The starting design was a 120-residue nanobody that rested all three of its binding loops (CDR1, CDR2 and CDR3) against a PilZ domain-containing protein from Pseudidiomarina. All structures and effects on binding described here are computed estimates, not measurements.

Target sequence: MATKRLNIDTEEQLRRAYMPFIKQGALFVATDDPYKLGDELTLVVRLPEDTEDTLVKGTVVWLSPATASTSDLRGIGVQFRDDKSHLRNRIETKLGNFGESASPTATM

Starting nanobody: QVQLQESGGGSVQAGGSLRLSCVASGSIFIINLMDWYRQAPGKQRELVAGIDSVGRTVYGDFVKGRFTISRDNAKNTVYLQMDSLKPEDTAVYYCAALILLPSNTLQEYWGHGTQVTVSS

A model of the two together, with the target as the first chain:
């Protein structure tokens, strides 16, 4: 099973990579490496401001070829399959916090 | 094939309101993100507001509270309600979308922009 590292440096990058409409969650992974639909891999993900990696098993559910103007959109969509590290929940939390105003009335 | 069309721009006095609309047309499977950006002359393009496929919103720090983004999935349309407008909001406003096509291809699209001018 192949392993792919994905370092996501900012919450805006995370928002663009995360696909909440896919059951169980999914991440877009920019890559020139050849993949096929149904390929299985392990993602090693570093989320913004995290000091530790998170592992999730996933399945390639779509392929995005590069266009002439958007080579950074060449890659794969990886649906989470066995998310024992709760990566989906951690992503949802970071994206919820990213969208909120910094307010004294916001409570934890 | 896929096109984004902005509307609702124009001139308004400070303190006024405008509502921008952006319609996505063409062959679309799902729209992952629909966002508004703006660019004033001599400045970098900056995110104003964004909304994802499940309704989660983000706002730029400088516009949060005055602007509200919303989305009508049945019409593939995003709206930006802009209230309490200030002269510094004068810019070209662009709609941008990250779209999954029926071919399972992920593509980024940009509209041509709509001018917003706020007079003091």
């Amino acid at each position: 099973m192949a392993t792919k590292r994905l370092n996501i440096d900012t919450e805006e990058q995370l928002r663009r990579a995360y696909m909440p409409f896919i059951k169980q969650g999914a991440l877009f992974v920019a890559t020139d490496d050849p993949y096929k639909l149904g390929d299985e891999l392990t993602l090693v993900v570093r989320l913004p401001e995290d000091t530790e990696d998170t592992l999730v098993k996933g399945t390639v559910v779509w392929l995005s070829p590069a266009t002439a103007s958007t080579s950074d959109l060449r890659g794969i969509g990886v649906q989470f399959r066995d998310d024992k590290s709760h990566l989906r929940n951690r992503i949802e939390t970071k994206l919820g916090n990213f969208g909120e105003s910094a307010s004294p009335t916001a409570t934890m | 094939q896929v096109q984004l069309q902005e509307s609702g721009g124009g001139s308004v006095q400070a303190g006024g309101s405008l509502r921008l609309s952006c319609v996505a047309s063409g062959s679309i499977f799902i729209i992952n993100l629909m966002d508004w950006y703006r660019q004033a002359p001599g400045k970098q393009r900056e995110l104003v507001a964004g909304i994802d496929s499940v309704g989660r919103t983000v706002y730029g720090d400088f516009v949060k509270g005055r602007f509200t983004i919303s989305r009508d999935n049945a019409k593939n349309t995003v709206y930006l309600q802009m209230d309490s407008l200030k002269p510094e909001d004068t810019a070209v406003y662009y709609c941008a979308a990250l779209i999954l096509l029926p071919s399972n291809t992920l593509q980024e699209y940009w509209g041509h922009g709509t001018q917003v001018t706020v007079s003091s």

Residues are numbered sequentially along each chain, without antibody conventions. CDR1 lay across the target's Arg15, Arg16, Met19 and Phe21. CDR2 reached from target Pro20 to the helix bearing Glu92, and CDR3 covered target Phe28, Trp62 and their neighbours. Each step made swaps in the current lead, initially this design.

## Step 1: Asp35Lys + Arg56Lys

The binder's Asp35 (CDR1) formed a salt bridge with target Arg15, close to the like-charged Glu12. Its Arg56 (CDR2) paired with target Glu92 and leaned on Leu95. When Asp35Lys + Arg56Lys was introduced, predicted binding declined sharply. No reliable pose emerged, and the swaps were dropped. Lys56 conserved the charge, so the likelier cause was Lys35, a positive charge facing an arginine.

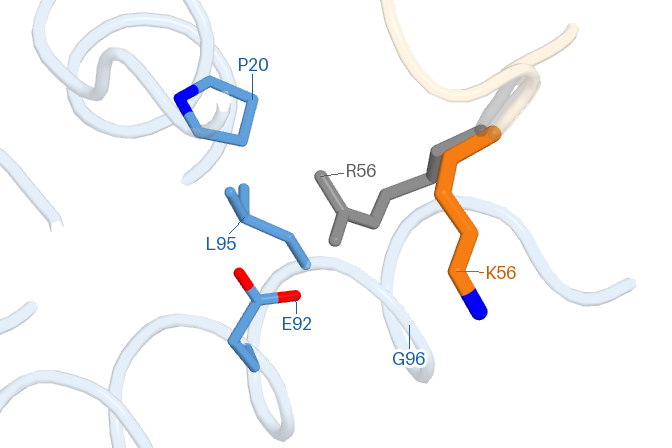
Arg56Lys laid onto the earlier pose near target Pro20, Glu92, Leu95 and Gly96, with the old side chain gray, the new one orange and target residues blue. Here and below, any dashes link polar atoms that lie close in one sampled model; the discussion ignores those that don't recur across predictions.

## Step 2: Leu33Phe + Leu100Arg

Leu33 (CDR1) lay against target Arg15 and Arg16, and Leu100 (CDR3) against target Phe21 and Trp62. With Leu33Phe + Leu100Arg, the binder was predicted to grip far worse. Its placement became uncertain, and the lead stood. The ring may have fitted poorly beside the arginines, or the new charge may have disfavoured the aromatic patch.

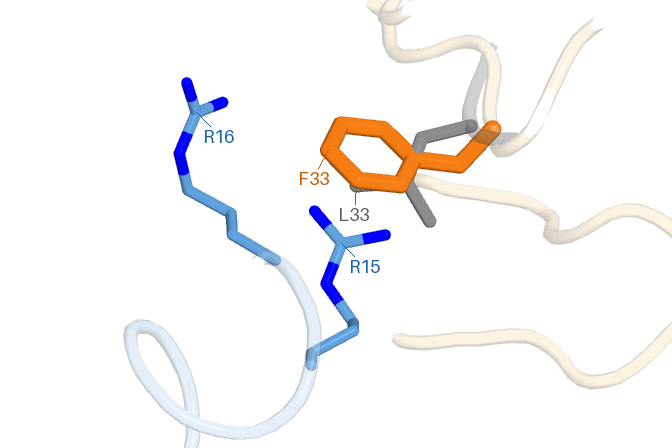
Leu33Phe laid onto the earlier pose beside target Arg15 and Arg16.

## Step 3: Asn104Gly + Glu108Met

In CDR3, Asn104 rested on target Trp62 and Glu108 formed a salt bridge with target Arg16. The computed effect of Asn104Gly + Glu108Met was reduced engagement, and neither swap was kept. Both new residues merely grazed the target, and binder Leu106 lost its backbone hydrogen bond to target Ser64. Losing the charge pair, which methionine cannot form, plausibly contributed.

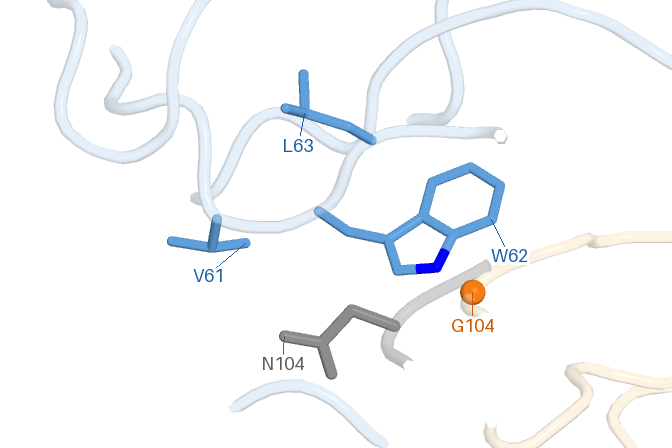
Asn104Gly beside target Val61, Trp62 and Leu63.

## Step 4: Leu33Ile + Leu100Glu

Here the leucine against target Arg15 and Arg16 became its isomer, and the one against target Phe21 and Trp62 became an acid. Leu33Ile + Leu100Glu yielded a much looser predicted binder, which was discarded. It had no dependable pose. Either charge at position 100 had now accompanied a collapse, consistent with a nonpolar site, although Leu33 changed both times.

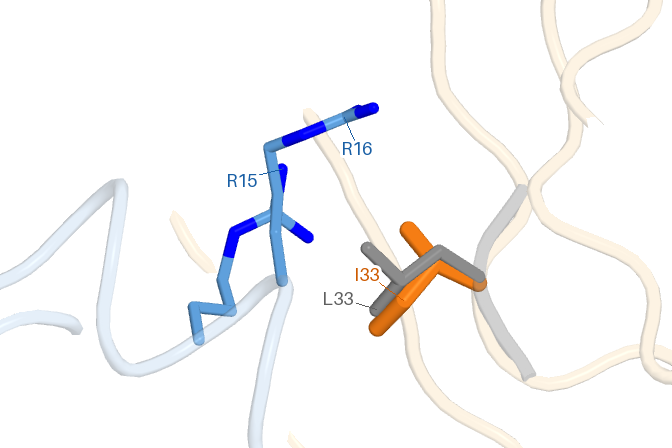
Leu33Ile laid onto the earlier pose beside target Arg15 and Arg16.

## Step 5: Asn32Ile + Thr105Asn

Asn32 (CDR1) touched target Met19 and Phe21, and Thr105 (CDR3) touched target Pro65. The Asn32Ile + Thr105Asn variant was expected to bind less avidly than the current lead and was set aside. Ile32 retained only Phe21, while Asn105 added a hydrogen bond to target Asp72. Other hydrogen bonds appeared, but binder Leu100 left target Phe21, and Leu106 lost target Met19 and Ser64. The polar gains apparently did not repay these losses.

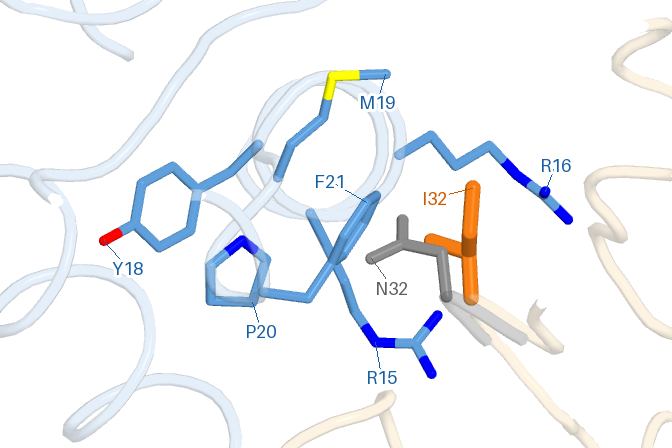
Asn32Ile among target Arg15, Arg16, Tyr18, Met19, Pro20 and Phe21.

## Step 6: Leu33Ile + Leu98Ala

Leu33 met the target's two arginines, and Leu98 (CDR3) met target Leu73. When Leu33Ile + Leu98Ala entered the lead, modelled binding fell steeply. No convincing pose remained, and the pair was rejected. Alanine may have left a gap, or isoleucine's branch near the backbone may have disturbed CDR1.

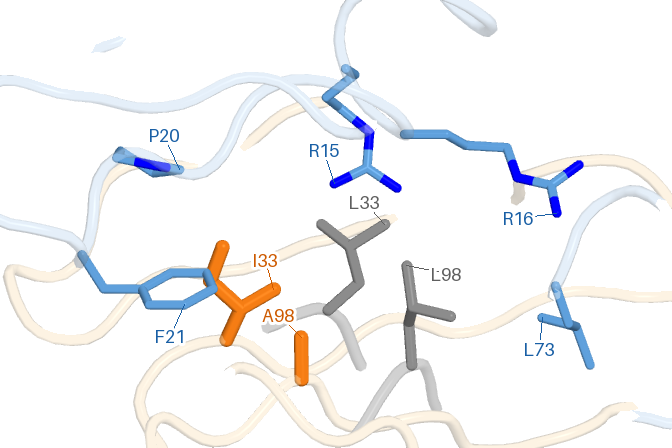
Leu33Ile + Leu98Ala with target Arg15, Arg16, Pro20, Phe21 and Leu73.

## Step 7: Leu33Ile + Val58Leu

Val58 (CDR2) sat against target Arg15, Phe98 and Gly99, sharing Arg15 with binder Leu33. With Leu33Ile + Val58Leu, the predicted grip was far worse. The complex was again ill-defined, and the lead stayed. Three different pairings containing Ile33 had collapsed, suggesting that leucine's shape mattered, though the swap was never tested alone.

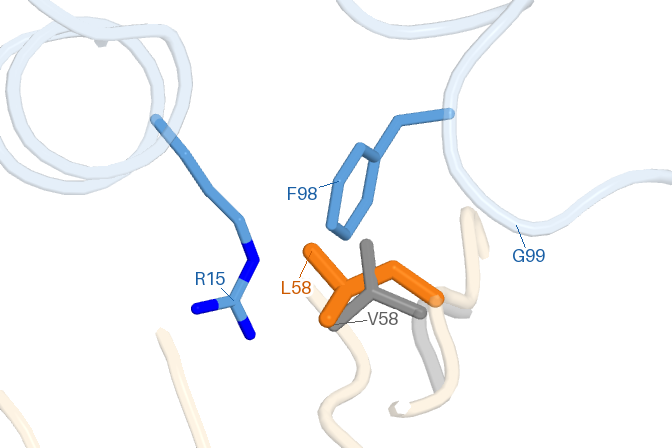
Val58Leu beside target Arg15, Phe98 and Gly99.

## Step 8: Ile51Val + Ser53Lys

In CDR2, Ile51 only brushed target Arg15, while Ser53 lay against target Phe21. The modelled effect of Ile51Val + Ser53Lys was a large loss of engagement, so both were dropped. No trustworthy pose was found. A long, charged lysine may have crowded the space by Phe21, or valine may have supported the loop less well.

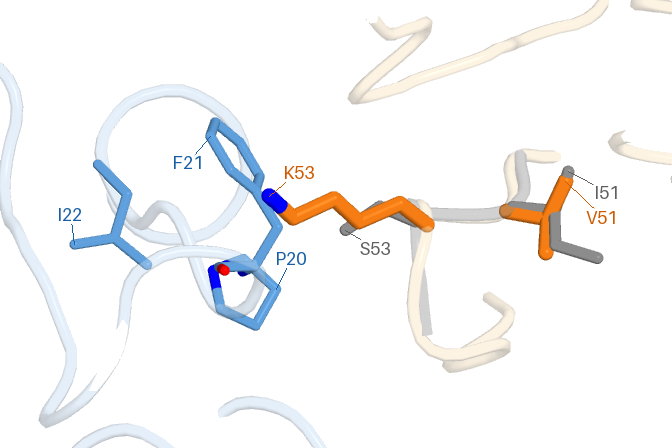
Ser53Lys + Ile51Val laid onto the earlier pose near target Pro20, Phe21 and Ile22.

## Step 9: Thr105Gly + Leu106Arg

Thr105 rested on target Pro65. Its CDR3 neighbour Leu106 contacted target Met19, Phe28 and Trp62, with a backbone hydrogen bond to Ser64. Thr105Gly + Leu106Arg produced a tighter predicted binder, which became the current lead. Arg106 retained Phe28 and hydrogen-bonded to the target backbone at Arg16 and Asp72. Gly105 made only glancing contacts, and binder Phe29 gained target Trp62. Arginine's long stem and hydrogen-donating tip probably suited this partly polar site, perhaps helped by glycine's flexibility.

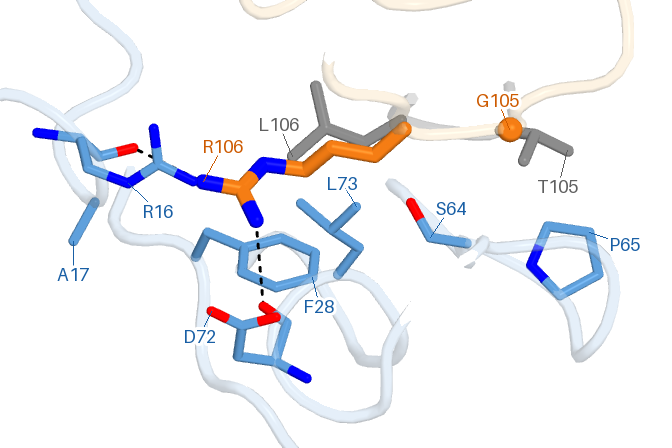
Leu106Arg + Thr105Gly among target Arg16, Ala17, Phe28, Ser64, Pro65, Asp72 and Leu73.

## Step 10: Asn32Ile + Leu33Glu

Asn32 now touched target Phe21, and Leu33 still lay on target Arg15 and Arg16. The Asn32Ile + Leu33Glu variant was predicted to bind far less avidly and was abandoned. It had no credible pose, whereas Ile32 had allowed one in step 5. This pointed tentatively to Glu33: nonpolar contact with the arginines seemed more valuable here than an opposite charge.

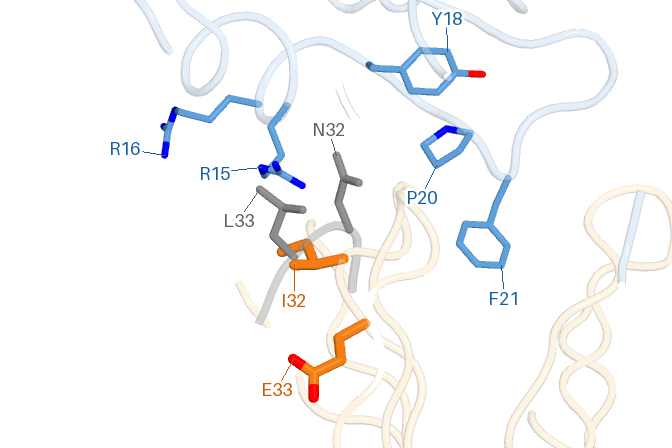
Asn32Ile + Leu33Glu near target Arg15, Arg16, Tyr18, Pro20 and Phe21.

## Step 11: Tyr59His + Leu100Phe

Tyr59 (CDR2) had no persistent target contact, and Leu100 lay against target Phe21 and Trp62. When Tyr59His + Leu100Phe was introduced, predicted binding improved, and both swaps were carried forward. His59 remained disengaged, while Phe100 kept both aromatic partners and added target Met19. Binder Asn32 gained a hydrogen bond to the backbone of target Tyr18, and the backbone of Arg106 gained one to target Ser64. The larger ring probably filled the nonpolar patch better, although His59 could have acted indirectly.

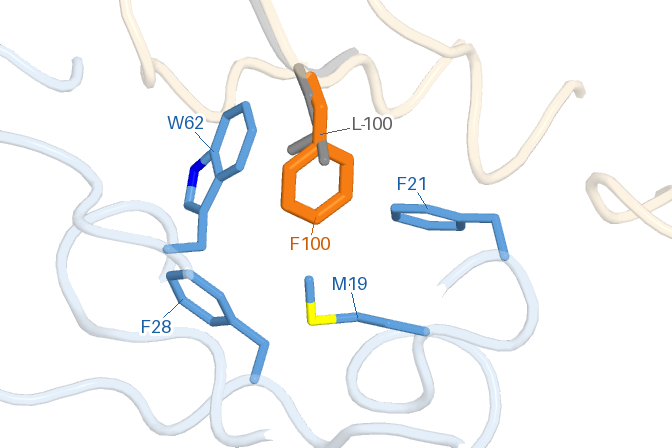
Leu100Phe among target Met19, Phe21, Phe28 and Trp62.

## Step 12: Ile51Leu + Arg106Tyr

Ile51 skimmed target Arg15. Arg106 touched target Phe28 and made hydrogen bonds at Arg16, Asp72 and Ser64. With Ile51Leu + Arg106Tyr, the modelled grip was much worse, and the lead was retained. Leu51 stayed marginal, while Tyr106 lay against target Met19, Phe21 and Phe28 without those bonds. The pose shifted and binder Phe100 lost target Met19, suggesting that tyrosine both gave up an anchor and competed for occupied surface.

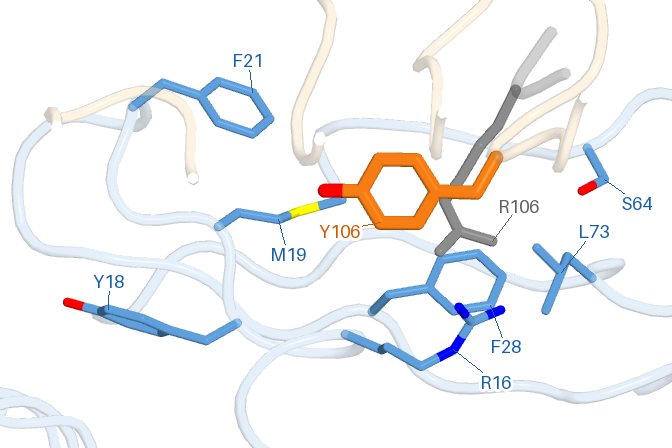
Arg106Tyr among target Arg16, Tyr18, Met19, Phe21, Phe28, Ser64 and Leu73.

## Step 13: Phe29Ile + Asn32Ser

In CDR1, Phe29 rested on target Trp62, and Asn32 touched target Phe21 while bonding to the Tyr18 backbone. The predicted effect of Phe29Ile + Asn32Ser was weaker engagement, so neither was adopted. Both nonpolar contacts survived and binder Arg56 regained its salt bridge to target Glu92, but the Tyr18 bond disappeared. Serine was probably too short to make it, and isoleucine may have covered Trp62 less well.

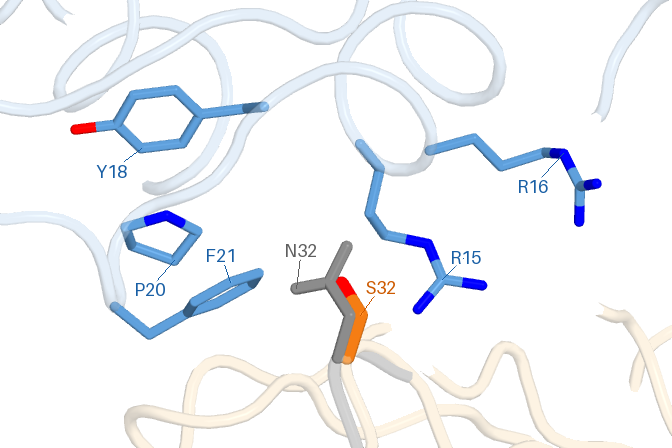
Asn32Ser near target Arg15, Arg16, Tyr18, Pro20 and Phe21.

## Step 14: Asp52Asn + Glu108Asp

Asp52 (CDR2) scarcely reached target Pro20, while Glu108 paired with target Arg16 and touched Leu73. Asp52Asn + Glu108Asp gave a tighter binder in the prediction and became the current lead. Asn52 settled against Pro20, and Asp108 kept the salt bridge but left Leu73. Binder Ser53 regained target Phe21, Arg56 exchanged target Leu95 for Glu92, and the backbone bond to target Ser64 passed from Arg106 to Asn104. The shorter acid may have seated CDR3 better, though neither swap was isolated.

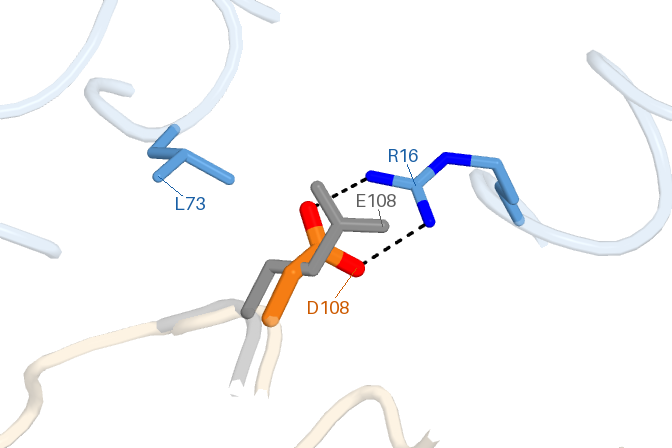
Glu108Asp beside target Arg16 and Leu73.

## Step 15: Leu98Ile + Gly105Ser

Leu98 now lay against target Arg16, and Gly105 lightly touched target Trp62, Ser64 and Pro65. The Leu98Ile + Gly105Ser variant was expected to bind far less avidly and was not kept. Ile98 retained Arg16, Ser105 met Pro65, and binder Tyr37 gained a hydrogen bond to target Glu12. Binder Asn104 and Arg106 lost their bonds to target Ser64 and Asp72, respectively. CDR3 may have been strained, but these changes did not clearly explain so large a decline.

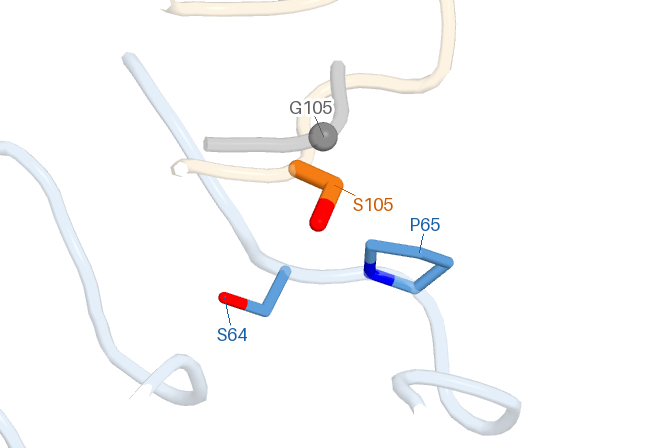
Gly105Ser beside target Ser64 and Pro65.

## Step 16: Ile30Val + Asn52Asp

Ile30 (CDR1) touched target Phe21, and Asn52 touched target Pro20. When Ile30Val + Asn52Asp was introduced, predicted binding held steady, and the lead was unchanged. Val30 still reached Phe21, Asp52 drew back from Pro20, and binder Arg56 recovered target Leu95. Tolerance of this reversal hinted that Asp108 had mattered more than Asn52 in step 14.

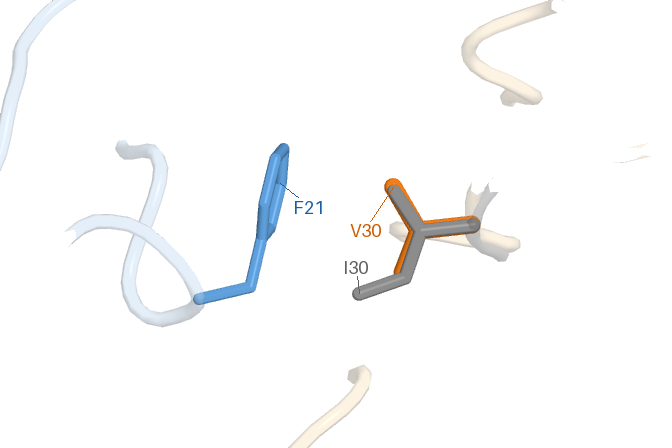
Ile30Val beside target Phe21.

## Step 17: Val58Lys + Gly105Ala

Val58 lay against target Arg15 and Phe98, and Gly105 grazed target Trp62, Ser64 and Pro65. With Val58Lys + Gly105Ala, the computed grip was about the same, and the lead stayed. Lys58 formed a salt bridge with target Glu12 but approached the like-charged Arg15, while Ala105 just brushed Pro65. Gains and losses presumably balanced. The bonds to target Ser64 and Asp72 vanished as in step 15, so their loss alone was unlikely to explain that decline.

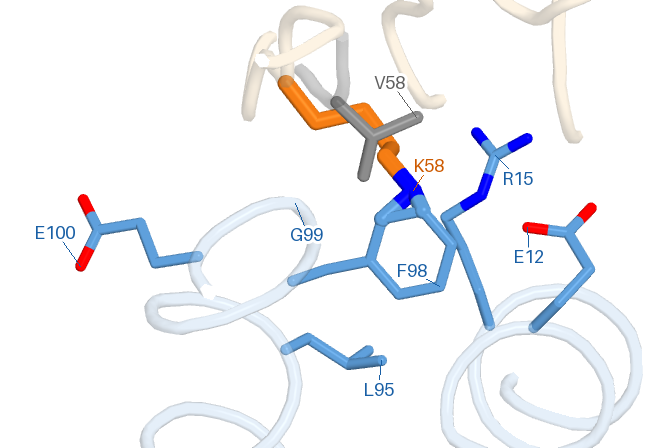
Val58Lys among target Glu12, Arg15, Leu95, Phe98, Gly99 and Glu100.

## What the predictions favoured

The best design came from step 14 and carried Asp52Asn + Tyr59His + Leu100Phe + Thr105Gly + Leu106Arg + Glu108Asp. It was predicted to bind far better than the start, through a confidently modelled interface.

Final nanobody: QVQLQESGGGSVQAGGSLRLSCVASGSIFIINLMDWYRQAPGKQRELVAGINSVGRTVHGDFVKGRFTISRDNAKNTVYLQMDSLKPEDTAVYYCAALIFLPSNGRQDYWGHGTQVTVSS

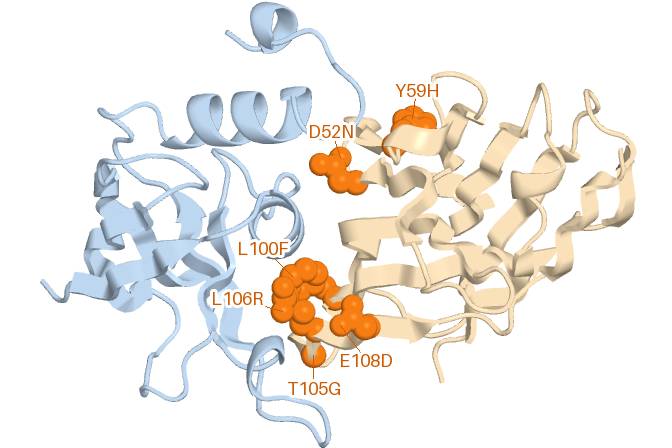
The final complex, with the target pale blue, the binder pale orange and side chains that differ from the start as orange spheres.

The predictions favoured covering the target's Met19, Phe21 and Trp62 with nonpolar side chains, notably binder Phe100 and Phe29. Around that patch they favoured Asn32 and Arg106 bonding to the target backbone, with Gly105 alongside. Target Arg15 and Arg16 were best met by both the nonpolar Leu33 and Leu98 and the acidic Asp35 and Asp108. Binder positions 30, 52 and 58 appeared more forgiving.

Because swaps came in pairs, the cautions remained inferences. The predictions argued against replacing binder Leu33 or Leu98, removing the acid at 35 or 108, placing a charge at 100 or lysine at 53, and exchanging Arg106 for tyrosine.